Mutating a minibinder against a Chloroflexota ester cyclase

The target was an ester cyclase from Chloroflexota, possibly a single domain of it: MLSEQNKIIIRKLYDNAYNHGLIGIIDEMYSPEVELHIAGIPEDPFGPLPIKQLVTMMRTAFPDCHTTIDELIDSGDKVVACVSFNGKFQGTFSGHSPGENLSWWKRIDIYRLYNGKIVEQWGDRDDYTTLQRIGVAVPKIKDERPLAREAGRL

The starting binder, and first baseline, was: SEEEEKKLSEMYAATFGLLMVMQDAKENGTFDDPEVKAKMKAYKDAIVELYGELFPDEETPEELEEIFENDPEEFYKVNWRALTKALQ

All structures and effects here were computed, not measured, with outcomes judged by comparing predicted interfaces.

The first candidate put methionine in place of both Phe16 and Gln23 in the binder's first helix, and came out far behind in the prediction. Phe16 had rested against the target's Met57, Ala61 and Phe62, while Gln23 only grazed its Leu154. The variant had no reliable placement on the target, and neither mutation could be blamed alone.

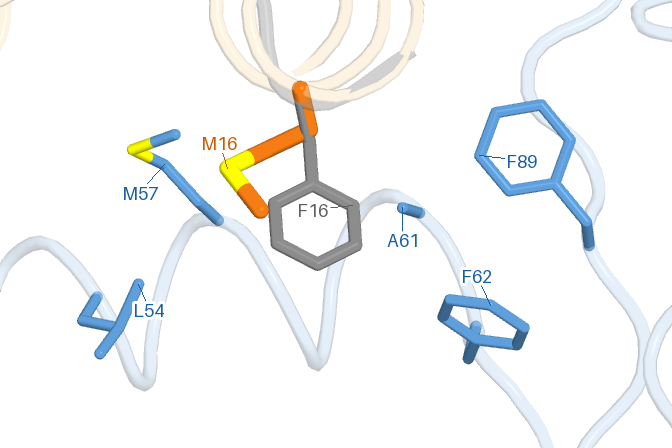
Methionine for Phe16, overlaid on the baseline pose near target Met57, Ala61 and Phe62, with the old side chain gray, the new one orange and target residues blue. Each close-up shows one of several predicted models, with close polar atoms joined by dashes; the discussion ignores those that don't recur across predictions.

With glutamine in place of Gly17 and arginine in place of Leu83, the predicted effect was strongly negative. Gly17 had made no consistent target contact, and Leu83, in the fourth helix, only brushed the target's Gln53. No dependable pose emerged, which such sparse contacts did not explain.

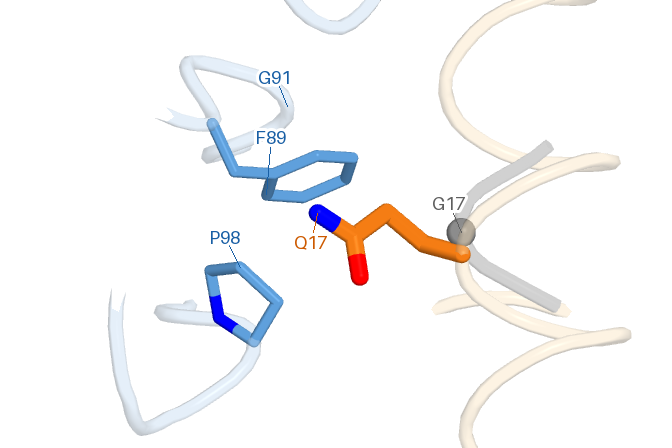
Glutamine for Gly17, overlaid near target Phe89, Gly91 and Pro98.

Isoleucine in place of Phe16, with phenylalanine in place of Met20, was far inferior by the score. Both original residues had touched the target's Phe62, and the new pose was uncertain. The mutations kept the patch hydrophobic, suggesting that shape mattered too.

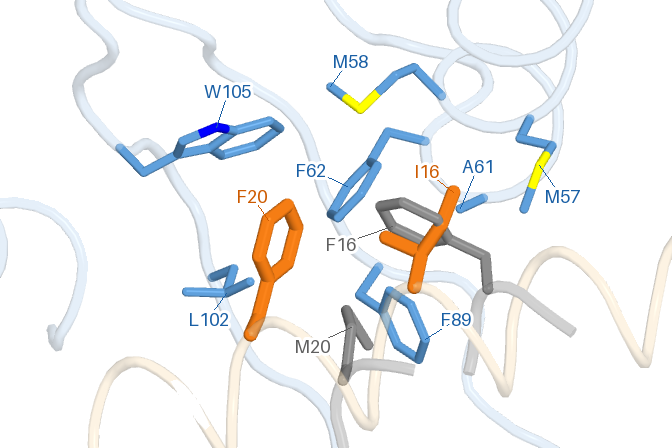
Isoleucine for Phe16 and phenylalanine for Met20, near target Met57, Phe62 and Trp105.

Another candidate paired isoleucine in place of Phe16 with glutamine in place of Glu27. It was predicted to be highly deleterious and lacked a trustworthy pose. Since Glu27 had no regular target contact, suspicion fell on isoleucine, which is shorter than phenylalanine and lacks its flat ring.

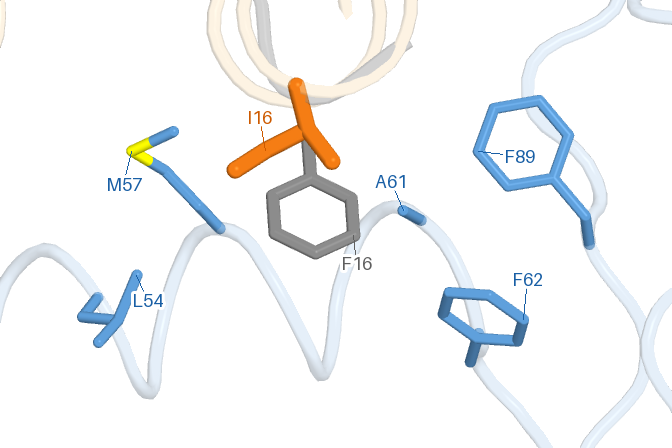
Isoleucine for Phe16, overlaid near target Met57, Ala61 and Phe62.

Isoleucine in place of Glu10 and glutamine in place of Phe16 came out well behind, again without a settled pose. Glu10 had only skimmed the target's Phe93. The likelier cost was putting a polar amide into the hydrophobic patch around Phe16.

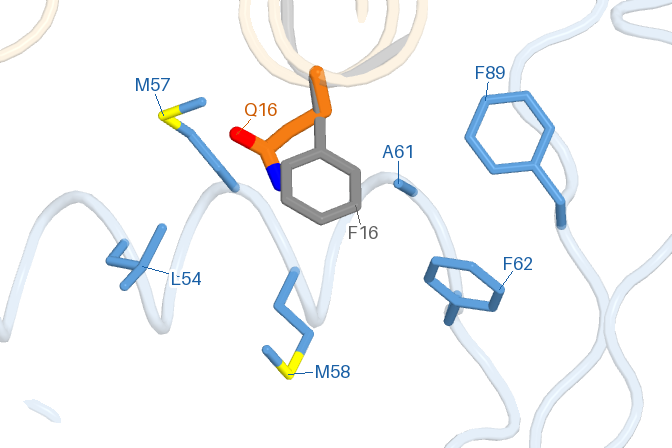
Glutamine for Phe16, overlaid near target Leu54, Met57 and Phe62.

Isoleucine in place of Ala13, with methionine in place of Phe16, was predicted to be about neutral, so the baseline stayed. In a shifted pose, Ile13 kept the target's Thr60 and traded Ala61 for Phe89 and Phe93. Met16 kept the ring's partners and added Met58 and Phe89. A flexible hydrophobic chain could evidently serve at position 16, at least in this pairing.

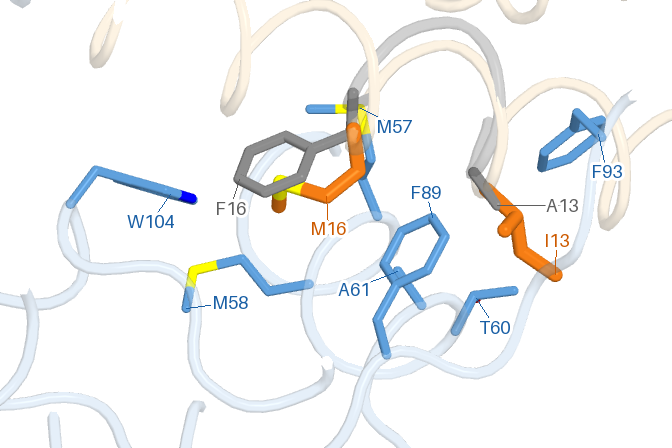
Methionine for Phe16 and isoleucine for Ala13, near target Met57, Thr60, Phe89 and Phe93.

Next came glutamine in place of Tyr12 and leucine in place of Thr15. This candidate came out ahead and became the baseline. Tyr12 had covered the target's Thr56, Met57 and Thr60, whereas Gln12 touched only Met57. Leu15 kept threonine's contact with Met57, plausibly offering a better nonpolar match. The pose moved, bringing binder Phe16, Met20 and Gln23 against target Leu54, Trp105 and Arg125, respectively. Some contacts were lost, including a backbone hydrogen bond between binder Trp80 and target Gln53. The gain belonged to the two mutations together.

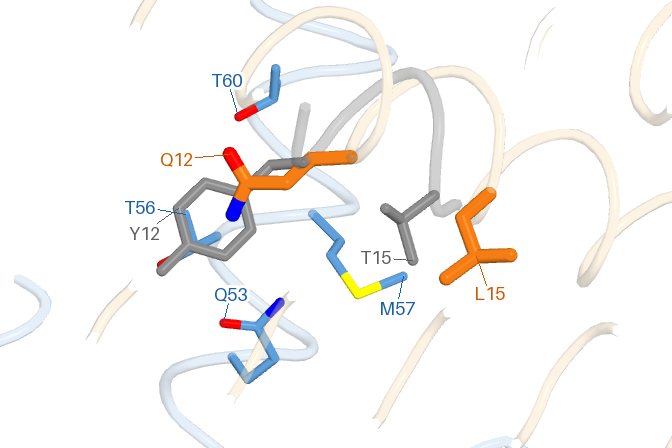
Glutamine for Tyr12 and leucine for Thr15, near target Thr56, Met57 and Thr60.

Serine in place of Thr84, in the fourth helix, had a positive predicted effect and was carried forward. In the baseline, threonine had only just reached the target's Leu49 and Gln53. Serine hydrogen-bonded to Gln53, and the backbone bond involving binder Trp80 returned. Dropping a methyl group while keeping the hydroxyl probably let the helix sit more comfortably.

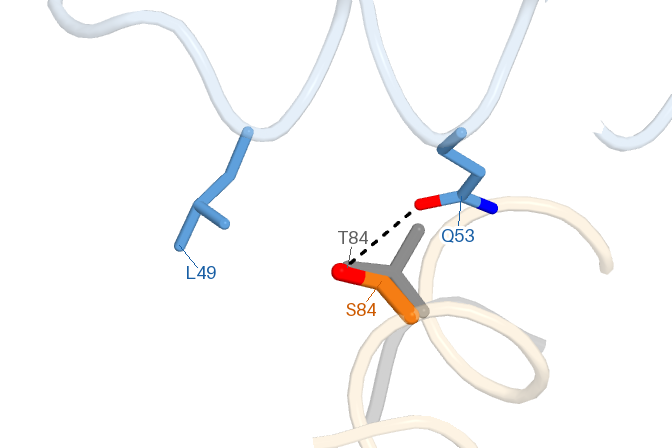
Serine for Thr84, near target Leu49 and Gln53.

Leucine in place of Ala13 was much inferior by the score. It retained alanine's contacts with target Thr60, Ala61 and Phe93 and added Phe89 and Gly91. However, binder Phe16, Met20 and Ala46 lost touch with target Leu54, Trp105 and His96, respectively. Leucine may have propped the helix away from the surface. Isoleucine had been tolerated here alongside Met16, so the room available probably depended on side-chain shape and neighbors.

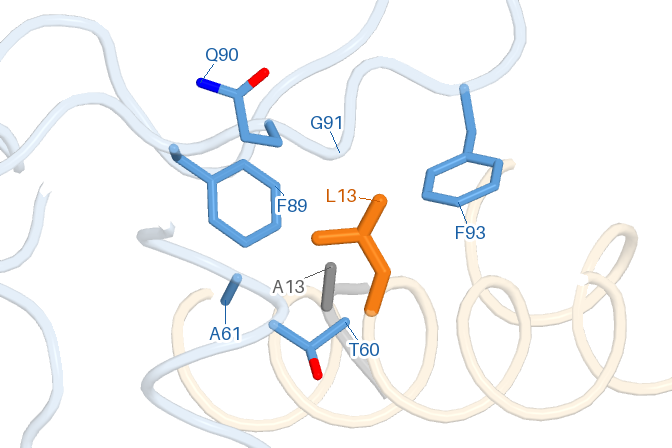
Leucine for Ala13, near target Thr60, Ala61, Phe89 and Phe93.

For alanine in place of Glu10 and asparagine in place of Arg81, the predicted effect was sharply negative, with no credible pose. Glu10 had been peripheral, but Arg81 had formed a salt bridge with the target's Glu43. Short, uncharged asparagine could not reproduce that pairing, which may have been the larger loss.

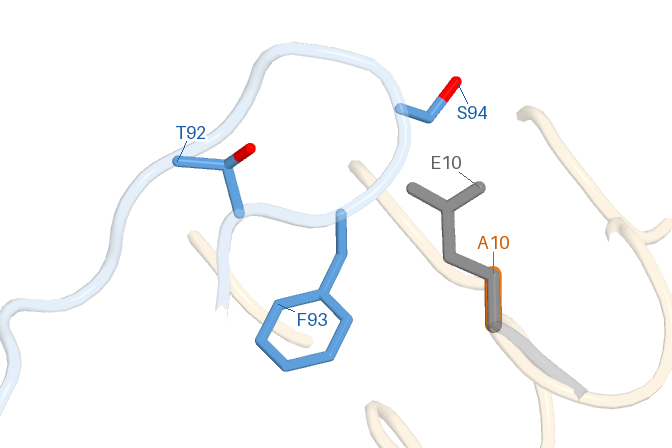
Alanine for Glu10, overlaid near target Thr92, Phe93 and Ser94.

A candidate with glutamate in place of Gln23 and proline in place of Ser84 fell far behind in the prediction and could not be placed reliably. Gln23 had lain against the target's Arg125, and Ser84 had bonded to its Gln53. Proline lacks a hydroxyl and disrupts helices, making it the more natural suspect.

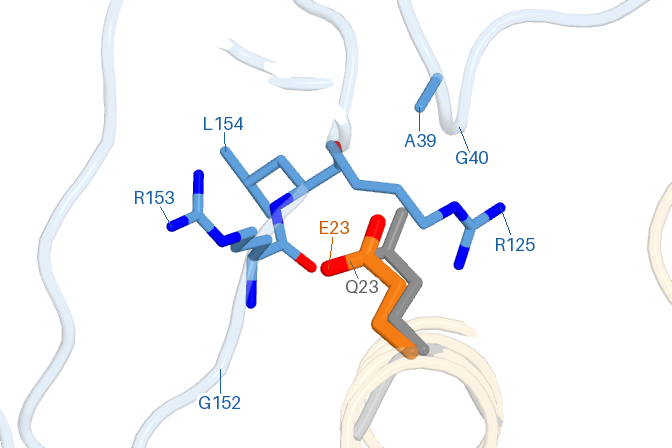
Glutamate for Gln23, overlaid near target Arg125 and Leu154.

Tyrosine in place of Trp80, with asparagine in place of Leu83, was predicted to be severely deleterious. Tryptophan had spanned the target's Ile41, Pro42, Pro50, Gln53, Leu54 and Met57. Tyrosine hydrogen-bonded to Gln53 but packed only against Pro42 and Met57. Asn83 lost leucine's faint touch on Gln53, and binder Leu15 left target Met57. The smaller ring probably underfilled this broad site.

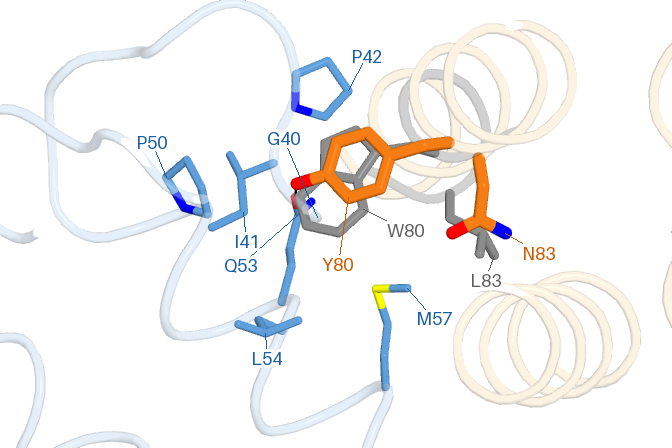
Tyrosine for Trp80 and asparagine for Leu83, near target Ile41, Pro42, Gln53 and Met57.

Arginine in place of Phe16 and isoleucine in place of Lys77 gave a far inferior score and no convincing pose. Phe16 had by then been nestled among target Leu54, Met57, Met58, Ala61, Phe62 and Trp105, while Lys77 leaned on Pro42. Burying a charge in that oily pocket was probably costly.

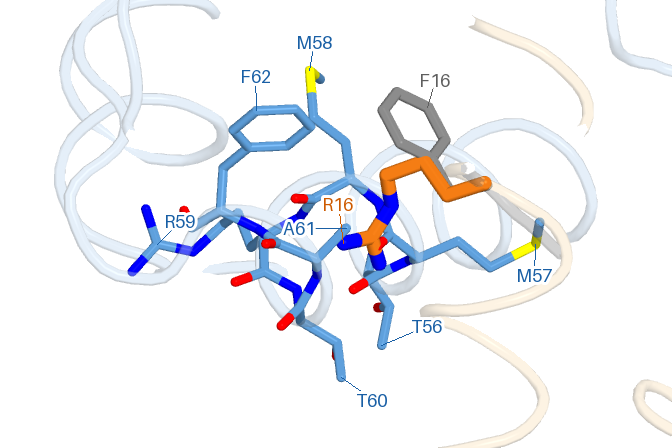
Arginine for Phe16, overlaid near target Met57, Met58, Ala61 and Phe62.

Phenylalanine in place of Tyr43, in the second helix, with methionine in place of Leu87, in the fourth, was predicted to be beneficial, and both entered the baseline. Phe43 kept the target's Phe89 and Pro98 but gave up Phe93. Met87 reached its Gln53, where leucine had no lasting contact. As the pose shifted, binder Leu19 and Glu73 met target Leu154. Shedding a hydroxyl near nonpolar residues and gaining reach could each have helped.

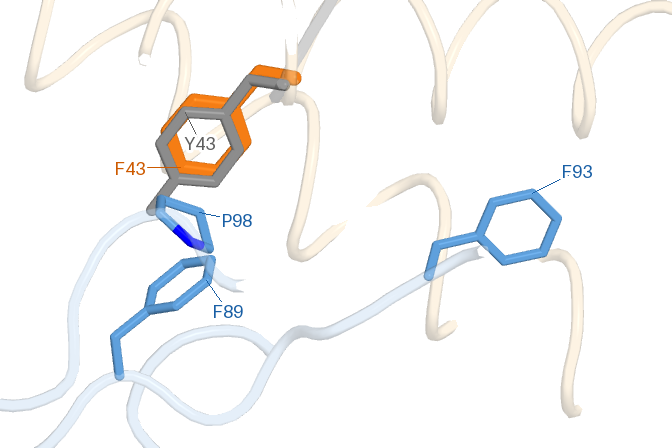
Phenylalanine for Tyr43, near target Phe89, Phe93 and Pro98.

Threonine in place of Ser9 and valine in place of Leu19 came out far behind, with the pose unresolved. Ser9 had scarcely met the target's Thr60, while Leu19 had packed against its Gly40 and Leu154. Valine may have been too short, and both new residues are beta-branched, which helices tend to disfavor.

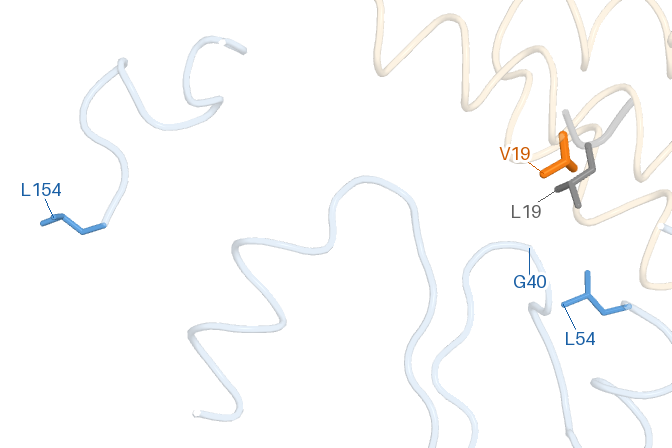
Valine for Leu19, overlaid near target Gly40, Leu54 and Leu154.

The best design therefore carried Gln12, Leu15, Phe43, Ser84 and Met87. It had a confidently predicted interface and came out far ahead of the start: SEEEEKKLSEMQAALFGLLMVMQDAKENGTFDDPEVKAKMKAFKDAIVELYGELFPDEETPEELEEIFENDPEEFYKVNWRALSKAMQ

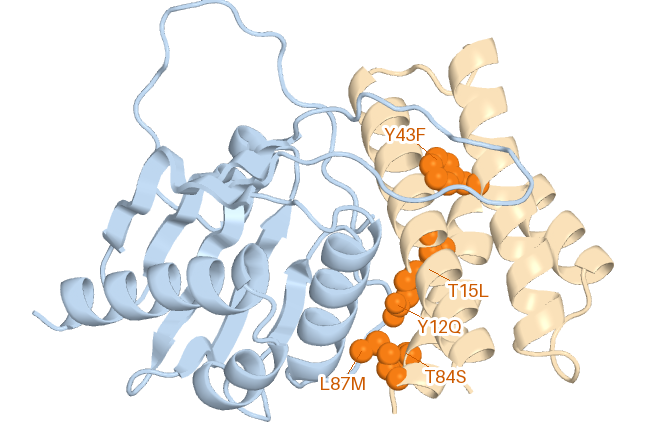
The final complex, with the target pale blue, the binder pale orange and the mutated side chains as orange spheres.

Overall, the predictions favored two large hydrophobic anchors on the binder: Phe16 among the target's Leu54, Met57, Phe62 and Trp105, and Trp80 across its Ile41, Pro42, Pro50 and Met57. Nonpolar binder residues supported them, with Leu15 on Met57, Leu19 on Gly40 and Leu154, Met20 on Phe62 and Trp105, and Phe43 on Phe89 and Pro98. The target's Gln53 suited a small hydroxyl at binder position 84, with Met87 nearby, and its Glu43 paired with binder Arg81.

The predictions argued against leucine at binder position 13. Less certainly, since these came in pairs, they disfavored polar, charged or beta-branched residues at 16, shorter side chains at 19 and 80, loss of the charge at 81, and proline at 84.